The target was a DUF721 domain-containing protein: MTEDPNVTRLKKSTTLGDALRELVRNLGMEGKLEEQQAVERWPRVVGERVAAHARAVFFDGGKLFVECDSATWSQELHYMKPDILNRLDRSFGRPLVRDIIFTNTRR

The starting binder was a nanobody, numbered here sequentially along its chain: QLQLVESGGGLVQAGGSMRLSCAASRNSFFFYMGWHRQAPGKQRELVAKILGSKIDYADSVKGRFTISRDNTKNTVYLQMNSLKVEDTAVYYCAARELGEDDLYWGQGTQVTVSS

Folding the sequences together gives this model.
Amino acid sequence: MTEDPNVTRLKKSTTLGDALRELVRNLGMEGKLEEQQAVERWPRVVGERVAAHARAVFFDGGKLFVECDSATWSQELHYMKPDILNRLDRSFGRPLVRDIIFTNTRR
Amino acid sequence: QLQLVESGGGLVQAGGSMRLSCAASRNSFFFYMGWHRQAPGKQRELVAKILGSKIDYADSVKGRFTISRDNTKNTVYLQMNSLKVEDTAVYYCAARELGEDDLYWGQGTQVTVSS
Repeated sequence: MTEDPNVTRLKKSTTLGDALRELVRNLGMEGKLEEQQAVERWPRVVGERVAAHARAVFFDGGKLFVECDSATWSQELHYMKPDILNRLDRSFGRPLVRDIIFTNTRR
Repeated sequence: QLQLVESGGGLVQAGGSMRLSCAASRNSFFFYMGWHRQAPGKQRELVAKILGSKIDYADSVKGRFTISRDNTKNTVYLQMNSLKVEDTAVYYCAARELGEDDLYWGQGTQVTVSS
């Protein structure tokens, strides 16, 4: 059982969680779990207001892909990228997300 | 309503140091956080700012002042070293939230540098 309510279902700080993570690593599934962790953590790091305008959709190769409602949102978030990356590093306890790619969706 | 509250001002001798703090009334992502100052009879001027993640300083304070922020407390700081009498002013905090247009100002804190 995890004592940390902020940990997602994939990052629980438990003996069972640790054993499952090791098993996934041994089976070559670690990348899929990392994708789930990165995408799910985004709203917690940037807050609900920002997440409503910029959604994390995909993580691969150390890059988190975020779709934004408008060019204004993507531009301002781009300037905030170093701060956001630092927050993500603190949330994961390691530098899982190395870069964030902001793109625009139609709306 | 977003409110900004400055603290840390007061009287200090020239050559001394002082740290100003500005606390926001709610936790948010701020695209702009900065310090401005206004001396008697003068226009308010930029001292230091964080715009996005870029930090800039007025030429008159470069090397002496350092702006920083602590996002966990939603607080921005201004460390002022090697203070001069011409640094005497009311110092104001200003901030704008990410994705918003409104710029908010604090009430100001007096900094007086005596020779």

Every structure and binding outcome below was predicted from a modelled interface, and none was measured.

## Step 1: Gly52Leu and Ser53Tyr

Both swaps fell in the binder's CDR2 loop. Gly52 had only grazed the target's Tyr79 and Met80, while Ser53 had hydrogen-bonded to the backbone of Tyr79 and rested against Pro82. By the model, the variant was less likely to bind than the starting design, which remained the reference. It had no reliable pose from which to read contacts. Two bulky side chains may have crowded a loop lying close to the target.

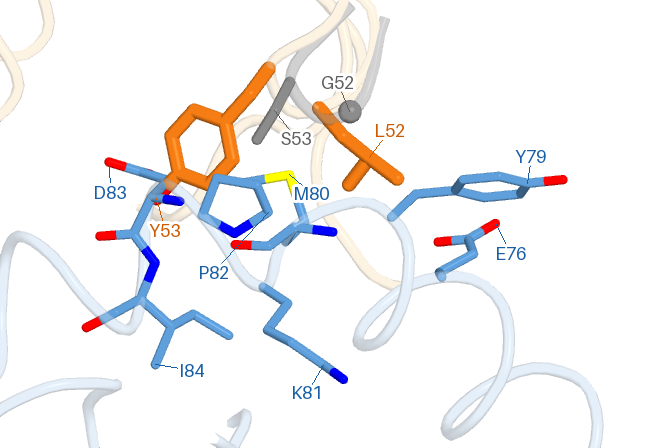
Gly52Leu and Ser53Tyr laid onto the earlier pose near target Tyr79, Met80 and Pro82, with old side chains gray, new ones orange and target residues blue. The close-ups each come from a single predicted structure, whose polar contacts are dashed; the discussion ignores those that don't recur across predictions.

## Step 2: Leu98Gln and Glu100Tyr

In CDR3, Leu98 had lain against the target's Val50, Trp73, Glu76 and Leu77, with a backbone hydrogen bond to Arg49. Binder Glu100 had formed a salt bridge with that same arginine. The model rated the pair less likely to bind, and it was dropped. The variant could not be placed with confidence. A polar amide probably suited the greasy patch poorly, although the tyrosine may have contributed.

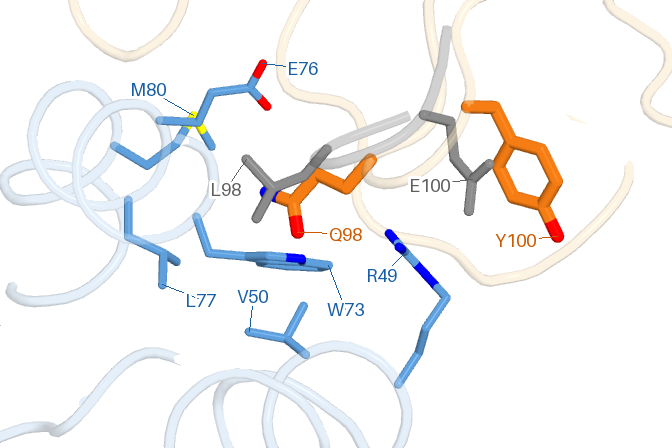
Leu98Gln and Glu100Tyr laid onto the earlier pose beside target Arg49, Val50, Trp73 and Leu77.

## Step 3: Phe31His and Gly52Leu

Phe31 in CDR1 had pressed against the target's Glu76, Tyr79 and Met80, and binder Gly52 had brushed the last two. Binding became less likely in the model, so the reference stood. No dependable pose emerged. Histidine is smaller and more polar than phenylalanine and may have covered this surface less well, but Leu52, shared with step 1, could equally have been responsible.

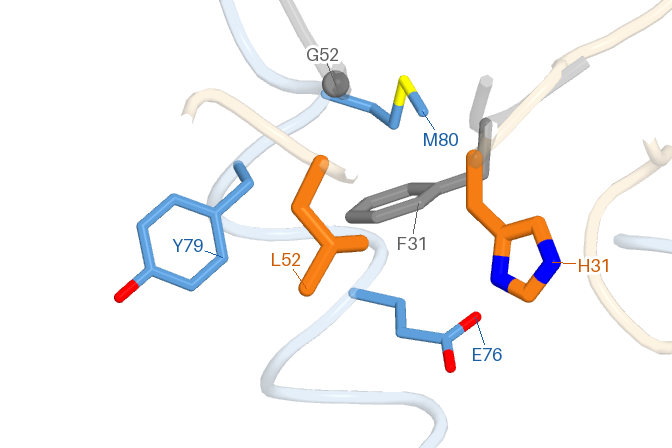
Phe31His and Gly52Leu with target Glu76, Tyr79 and Met80.

## Step 4: Leu98Val

This swap shortened the CDR3 leucine that had touched the target's Val50, Trp73, Glu76 and Leu77. The result was more likely to bind, by the model, and became the reference. Val98 kept the backbone hydrogen bond to target Arg49 and still met Trp73 and Leu77, while giving up Val50 and Glu76. Those contacts alone did not explain the gain. Perhaps the compact, less flexible valine fitted more easily while keeping the site hydrophobic.

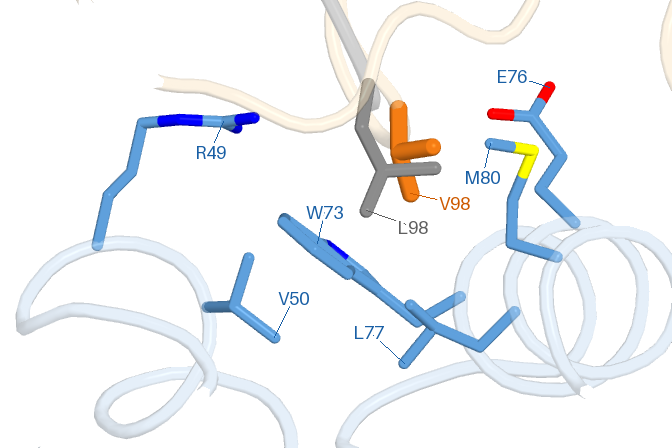
Leu98Val among target Arg49, Val50, Trp73, Glu76 and Leu77.

## Step 5: Phe29Leu and Gly52Ala

In the reference, Phe29 of CDR1 had spread across the target's Val46, Val50, Met80, Asp83, Ile84 and Arg87, and binder Gly52 had scarcely reached target Tyr79. Together the swaps made the design far more likely to bind in the model, and both were carried forward.

Leu29 settled against target Met80, Ile84 and Arg87, and Ala52 made firmer contact with Tyr79. Binder Ser53 also regained its contact with target Pro82, and Val98 reached Met80. A smaller residue at 29 and an added methyl at 52 may have let the loops seat more closely, but neither swap could be credited alone.

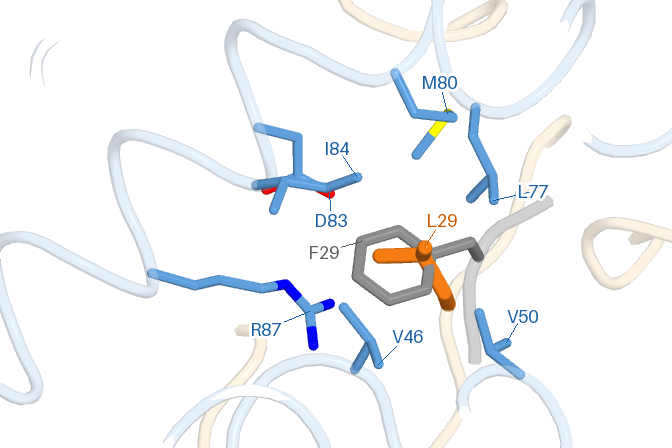
Phe29Leu with target Val46, Met80, Ile84 and Arg87.

## Step 6: Glu100Ser

Binder Glu100 had leaned on target Arg49 and formed a salt bridge with it. The model found the serine variant about as likely to bind, and the reference kept its glutamate. Ser100 made no lasting contact with the target. The bridge therefore seemed to add little, as can happen when water competes for both charges.

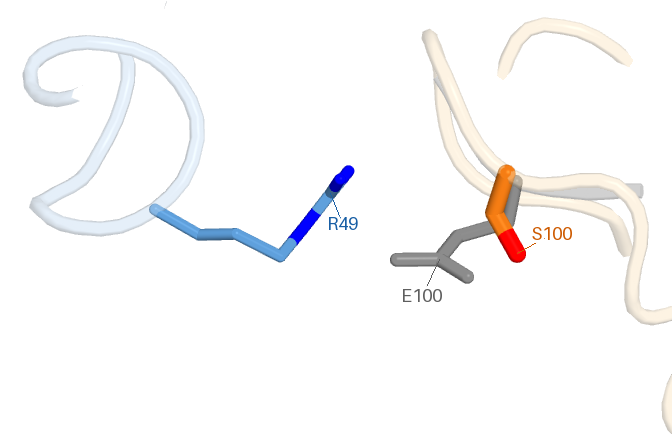
Glu100Ser beside target Arg49.

## Step 7: Leu29Phe and Gly99Ala

Binder Leu29 had touched the target's Met80, Ile84 and Arg87, and Gly99 in CDR3 had made a backbone hydrogen bond to target Glu76. This combination came out less likely to bind by the model and was set aside. Phe29 met Val46, Ile84 and Arg87, while Ala99 kept the hydrogen bond and added target Trp73. Both binder positions 29 and 98 lost contact with Met80, which may have been the cost, whichever swap caused it.

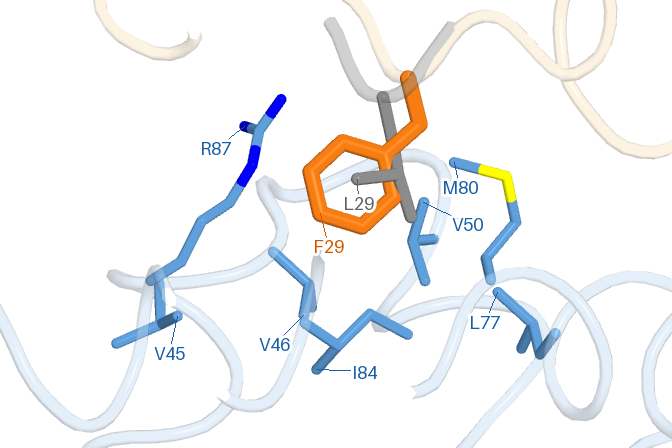
Leu29Phe with target Val46, Met80, Ile84 and Arg87.

## Step 8: Ala52Met and Val98Asn

Binder Ala52 had sat against target Tyr79. Val98 had covered the target's Trp73, Leu77 and Met80, its backbone bonded to Arg49. The model judged the variant far less likely to bind, and neither swap was kept. With no trustworthy pose, the cause stayed open. Methionine may have been too long for its space, and asparagine too polar for a hydrophobic patch.

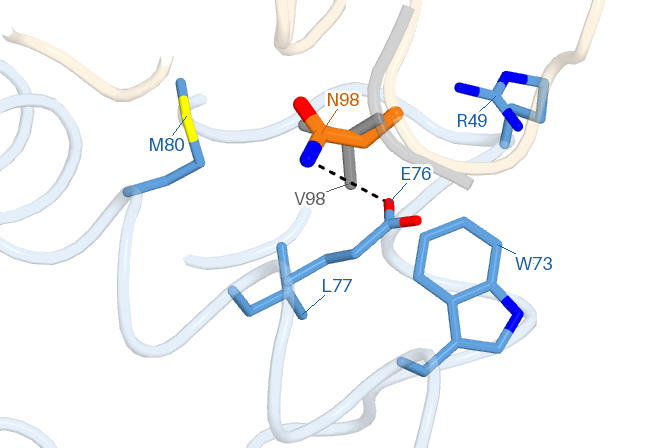
Val98Asn near target Trp73, Leu77 and Met80.

## Step 9: Ser28Gly

Ser28 in CDR1 had made only glancing contact with the target's Arg49 and Arg87. Removing its side chain left the predicted likelihood of binding essentially unchanged, so serine stayed. Gly28 formed a backbone hydrogen bond to Arg87, and binder Thr72 reached target Arg90, but binder Ser53 lost Pro82. These gains and losses may have cancelled.

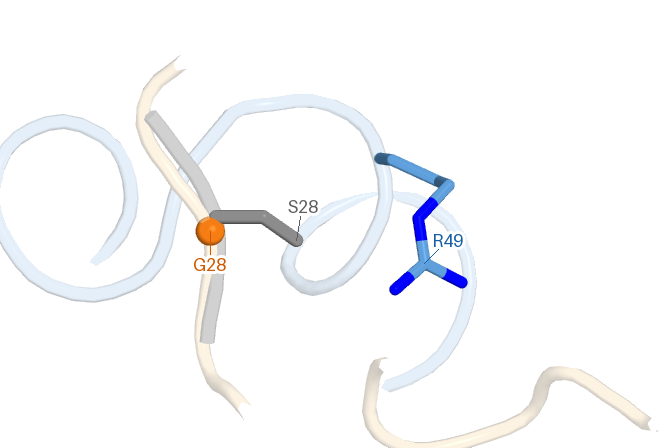
Ser28Gly with target Arg49.

## Step 10: Val98Glu and Glu100Tyr

Binder Val98 had rested on the target's Trp73, Leu77 and Met80, and Glu100 had paired with target Arg49. Far less likely to bind by the model, this variant was discarded. It gave no convincing pose. Since position 100 had tolerated losing its charge in step 6, the likelier cause was the cost of burying a charge at 98, though a bulky tyrosine could not be ruled out.

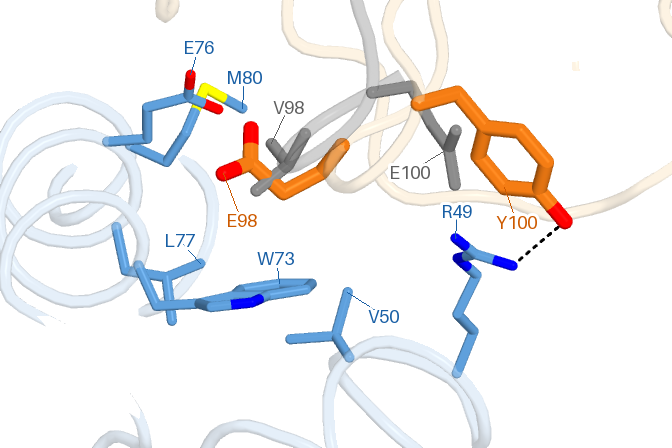
Val98Glu and Glu100Tyr with target Arg49, Trp73, Leu77 and Met80.

## Step 11: Ser53Val

Ser53 in CDR2 had lain against target Pro82. With valine there, the model made the design more likely to bind, and it became the new reference. Val53 touched the same proline. The gain plausibly came from a better chemical match, because valine's methyl groups suit a nonpolar proline ring better than a hydroxyl does.

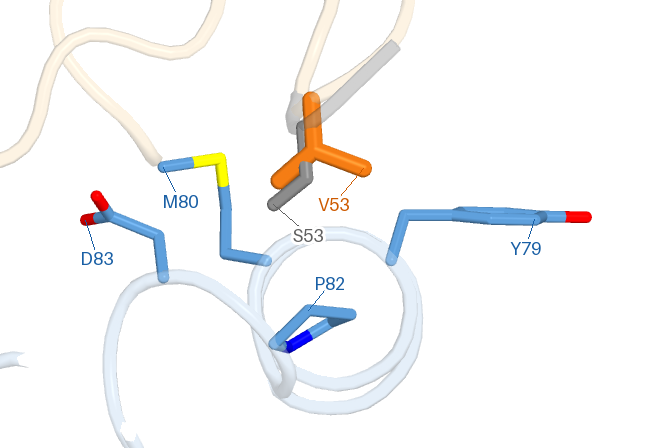
Ser53Val beside target Tyr79, Pro82 and Asp83.

## Step 12: Leu29Ile and Gly99Leu

In the new reference, binder Leu29 had contacted the target's Val46, Val50, Ile84 and Arg87, and the Gly99 backbone had bonded to target Glu76. The two swaps left the design far less likely to bind, by the model, and were not retained.

Ile29 traded Ile84 for Met80. Leu99 made backbone hydrogen bonds to the target's Arg49 and Glu76 and lay against its Thr72, Trp73 and Glu76. Binder Asp70 gained a salt bridge to target Arg90, but binder Asn71 lost its hydrogen bond to Arg87, and Val98 lost Met80. Either the altered branching at 29 or the bulk at 99 may have disturbed the fit more than the new contacts repaid.

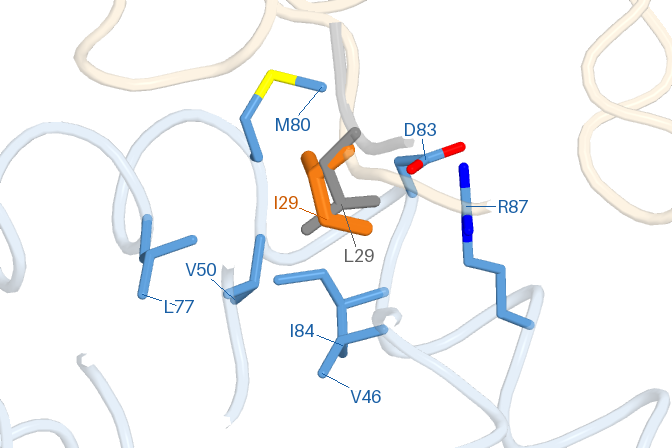
Leu29Ile among target Val46, Val50, Met80, Ile84 and Arg87.

## Step 13: Glu97Lys

Glu97 in CDR3 had lain along target Arg49 and formed a salt bridge with it. Reversing the charge made binding far less likely in the model, so the glutamate stayed. Lys97 still touched Arg49, but the bridge was gone, as was the hydrogen bond from binder Asn71 to target Arg87. Attraction had probably turned into repulsion, a harsher change than the simple removal of a charge in step 6.

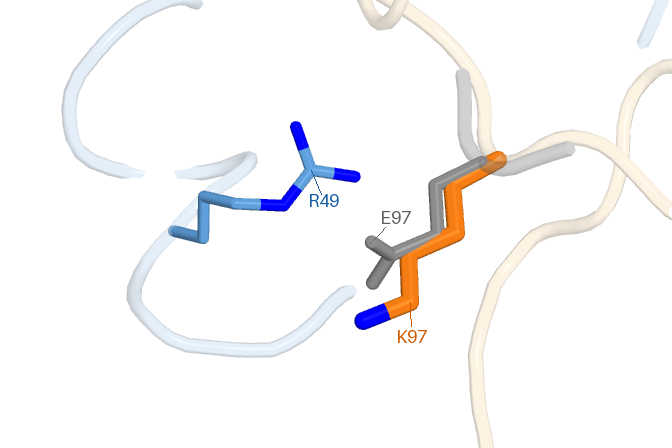
Glu97Lys beside target Arg49.

## Step 14: Ala52Ile

The methyl group of binder Ala52 had rested on target Tyr79. By the model, the isoleucine variant was far less likely to bind, and alanine was retained. No reliable pose was found. This single swap suggested that position 52 had room only for a small side chain, consistent with the paired swaps that had put leucine or methionine there.

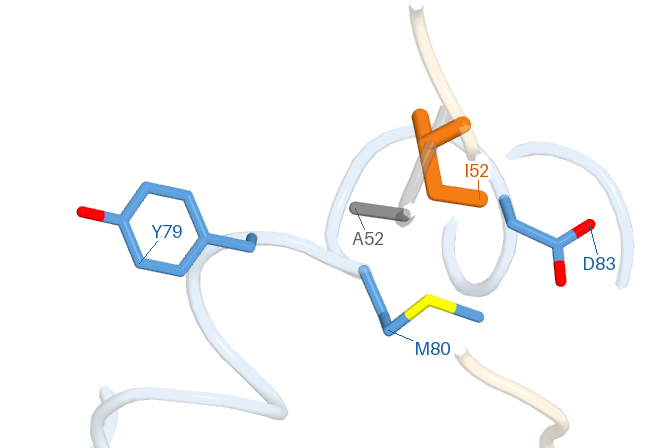
Ala52Ile with target Tyr79, Met80 and Asp83.

## Step 15: Phe30Trp and Glu100Arg

Phe30 in CDR1 had just skimmed target Met80, while binder Glu100 had held its salt bridge to target Arg49. The model rated this design far less likely to bind, leaving the reference unchanged.

The binder shifted, with Trp30 lying across the target's Val46, Val50, Leu77, Met80 and Ile84. Binder Leu29 moved off Val46 and Val50 onto Met80, and Ser28 lost a backbone hydrogen bond to target Arg87. Binder Tyr32 and Leu51 picked up target Glu76 and Tyr79, respectively, and Arg100 sat close to the like-charged Arg49. Displacement of Leu29 by the tryptophan, charge repulsion, or both could have accounted for the result.

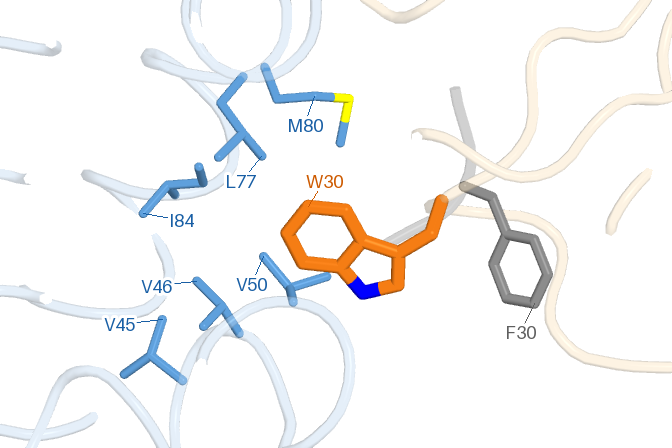
Phe30Trp with target Val46, Val50, Leu77, Met80 and Ile84.

## Step 16: Leu29Glu

Binder Leu29 had nestled among the target's Val46, Val50, Ile84 and Arg87. A glutamate there was far less likely to bind, by the model, and was not adopted. The variant had no well-defined pose. Although Arg87 offered a possible charge partner, the rest of the site was hydrophobic and probably could not repay the cost of stripping water from a carboxylate.

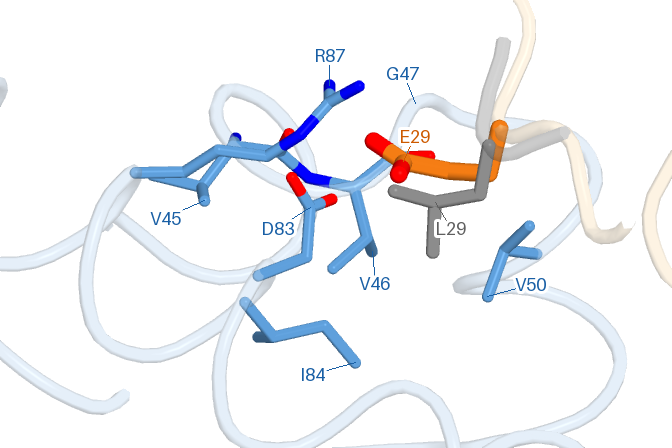
Leu29Glu laid onto the earlier pose near target Val46, Val50, Ile84 and Arg87.

## The final design

The best design was the reference from step 11, carrying Phe29Leu, Gly52Ala, Ser53Val and Leu98Val. By the model, it was far more likely to bind than the starting design, and its interface was predicted with confidence.

Its sequence was: QLQLVESGGGLVQAGGSMRLSCAASRNSLFFYMGWHRQAPGKQRELVAKILAVKIDYADSVKGRFTISRDNTKNTVYLQMNSLKVEDTAVYYCAAREVGEDDLYWGQGTQVTVSS

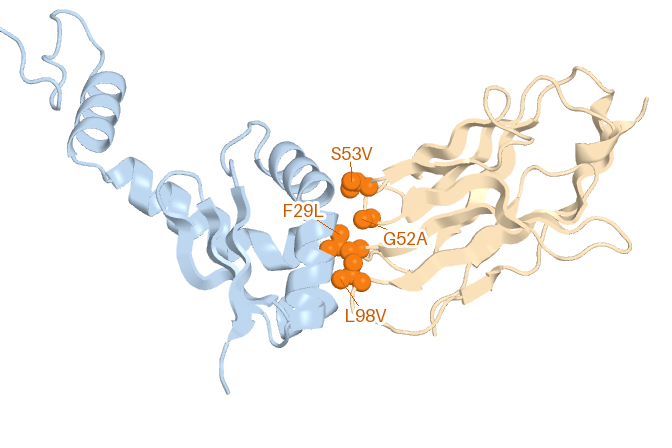
The whole final complex, with the target pale blue, the binder pale orange and the side chains that differ from the start as orange spheres.

## What the target wanted

The predictions favored modestly sized hydrophobic side chains against this helical surface. The best combination put binder Leu29 against target Val46, Val50 and Ile84, and binder Val98 against target Trp73, Leu77 and Met80. In CDR2, it placed a small Ala52 on target Tyr79 and a nonpolar Val53 on Pro82. Binder Phe31 covered target Glu76, Tyr79 and Met80, though it was never changed alone.

Around this core, the model favored complementary charge, especially an acidic residue at binder position 97 facing target Arg49. Position 100 did about as well with serine as with glutamate. Binder Arg96 and the Gly99 backbone held target Glu76, and framework Asn71 bonded to target Asp83 and Arg87, although no swap tested positions 96 or 71.

The clearest things to avoid, each predicted from a single swap, were a negative charge at binder position 29, bulk at 52 and a positive charge at 97. Paired swaps argued more tentatively against polar or charged residues at 98, anything larger than glycine at 99, tryptophan at 30, and tyrosine or arginine at 100. Overall, the predictions favored a close fit with matching chemistry over larger side chains that simply touched more of the target.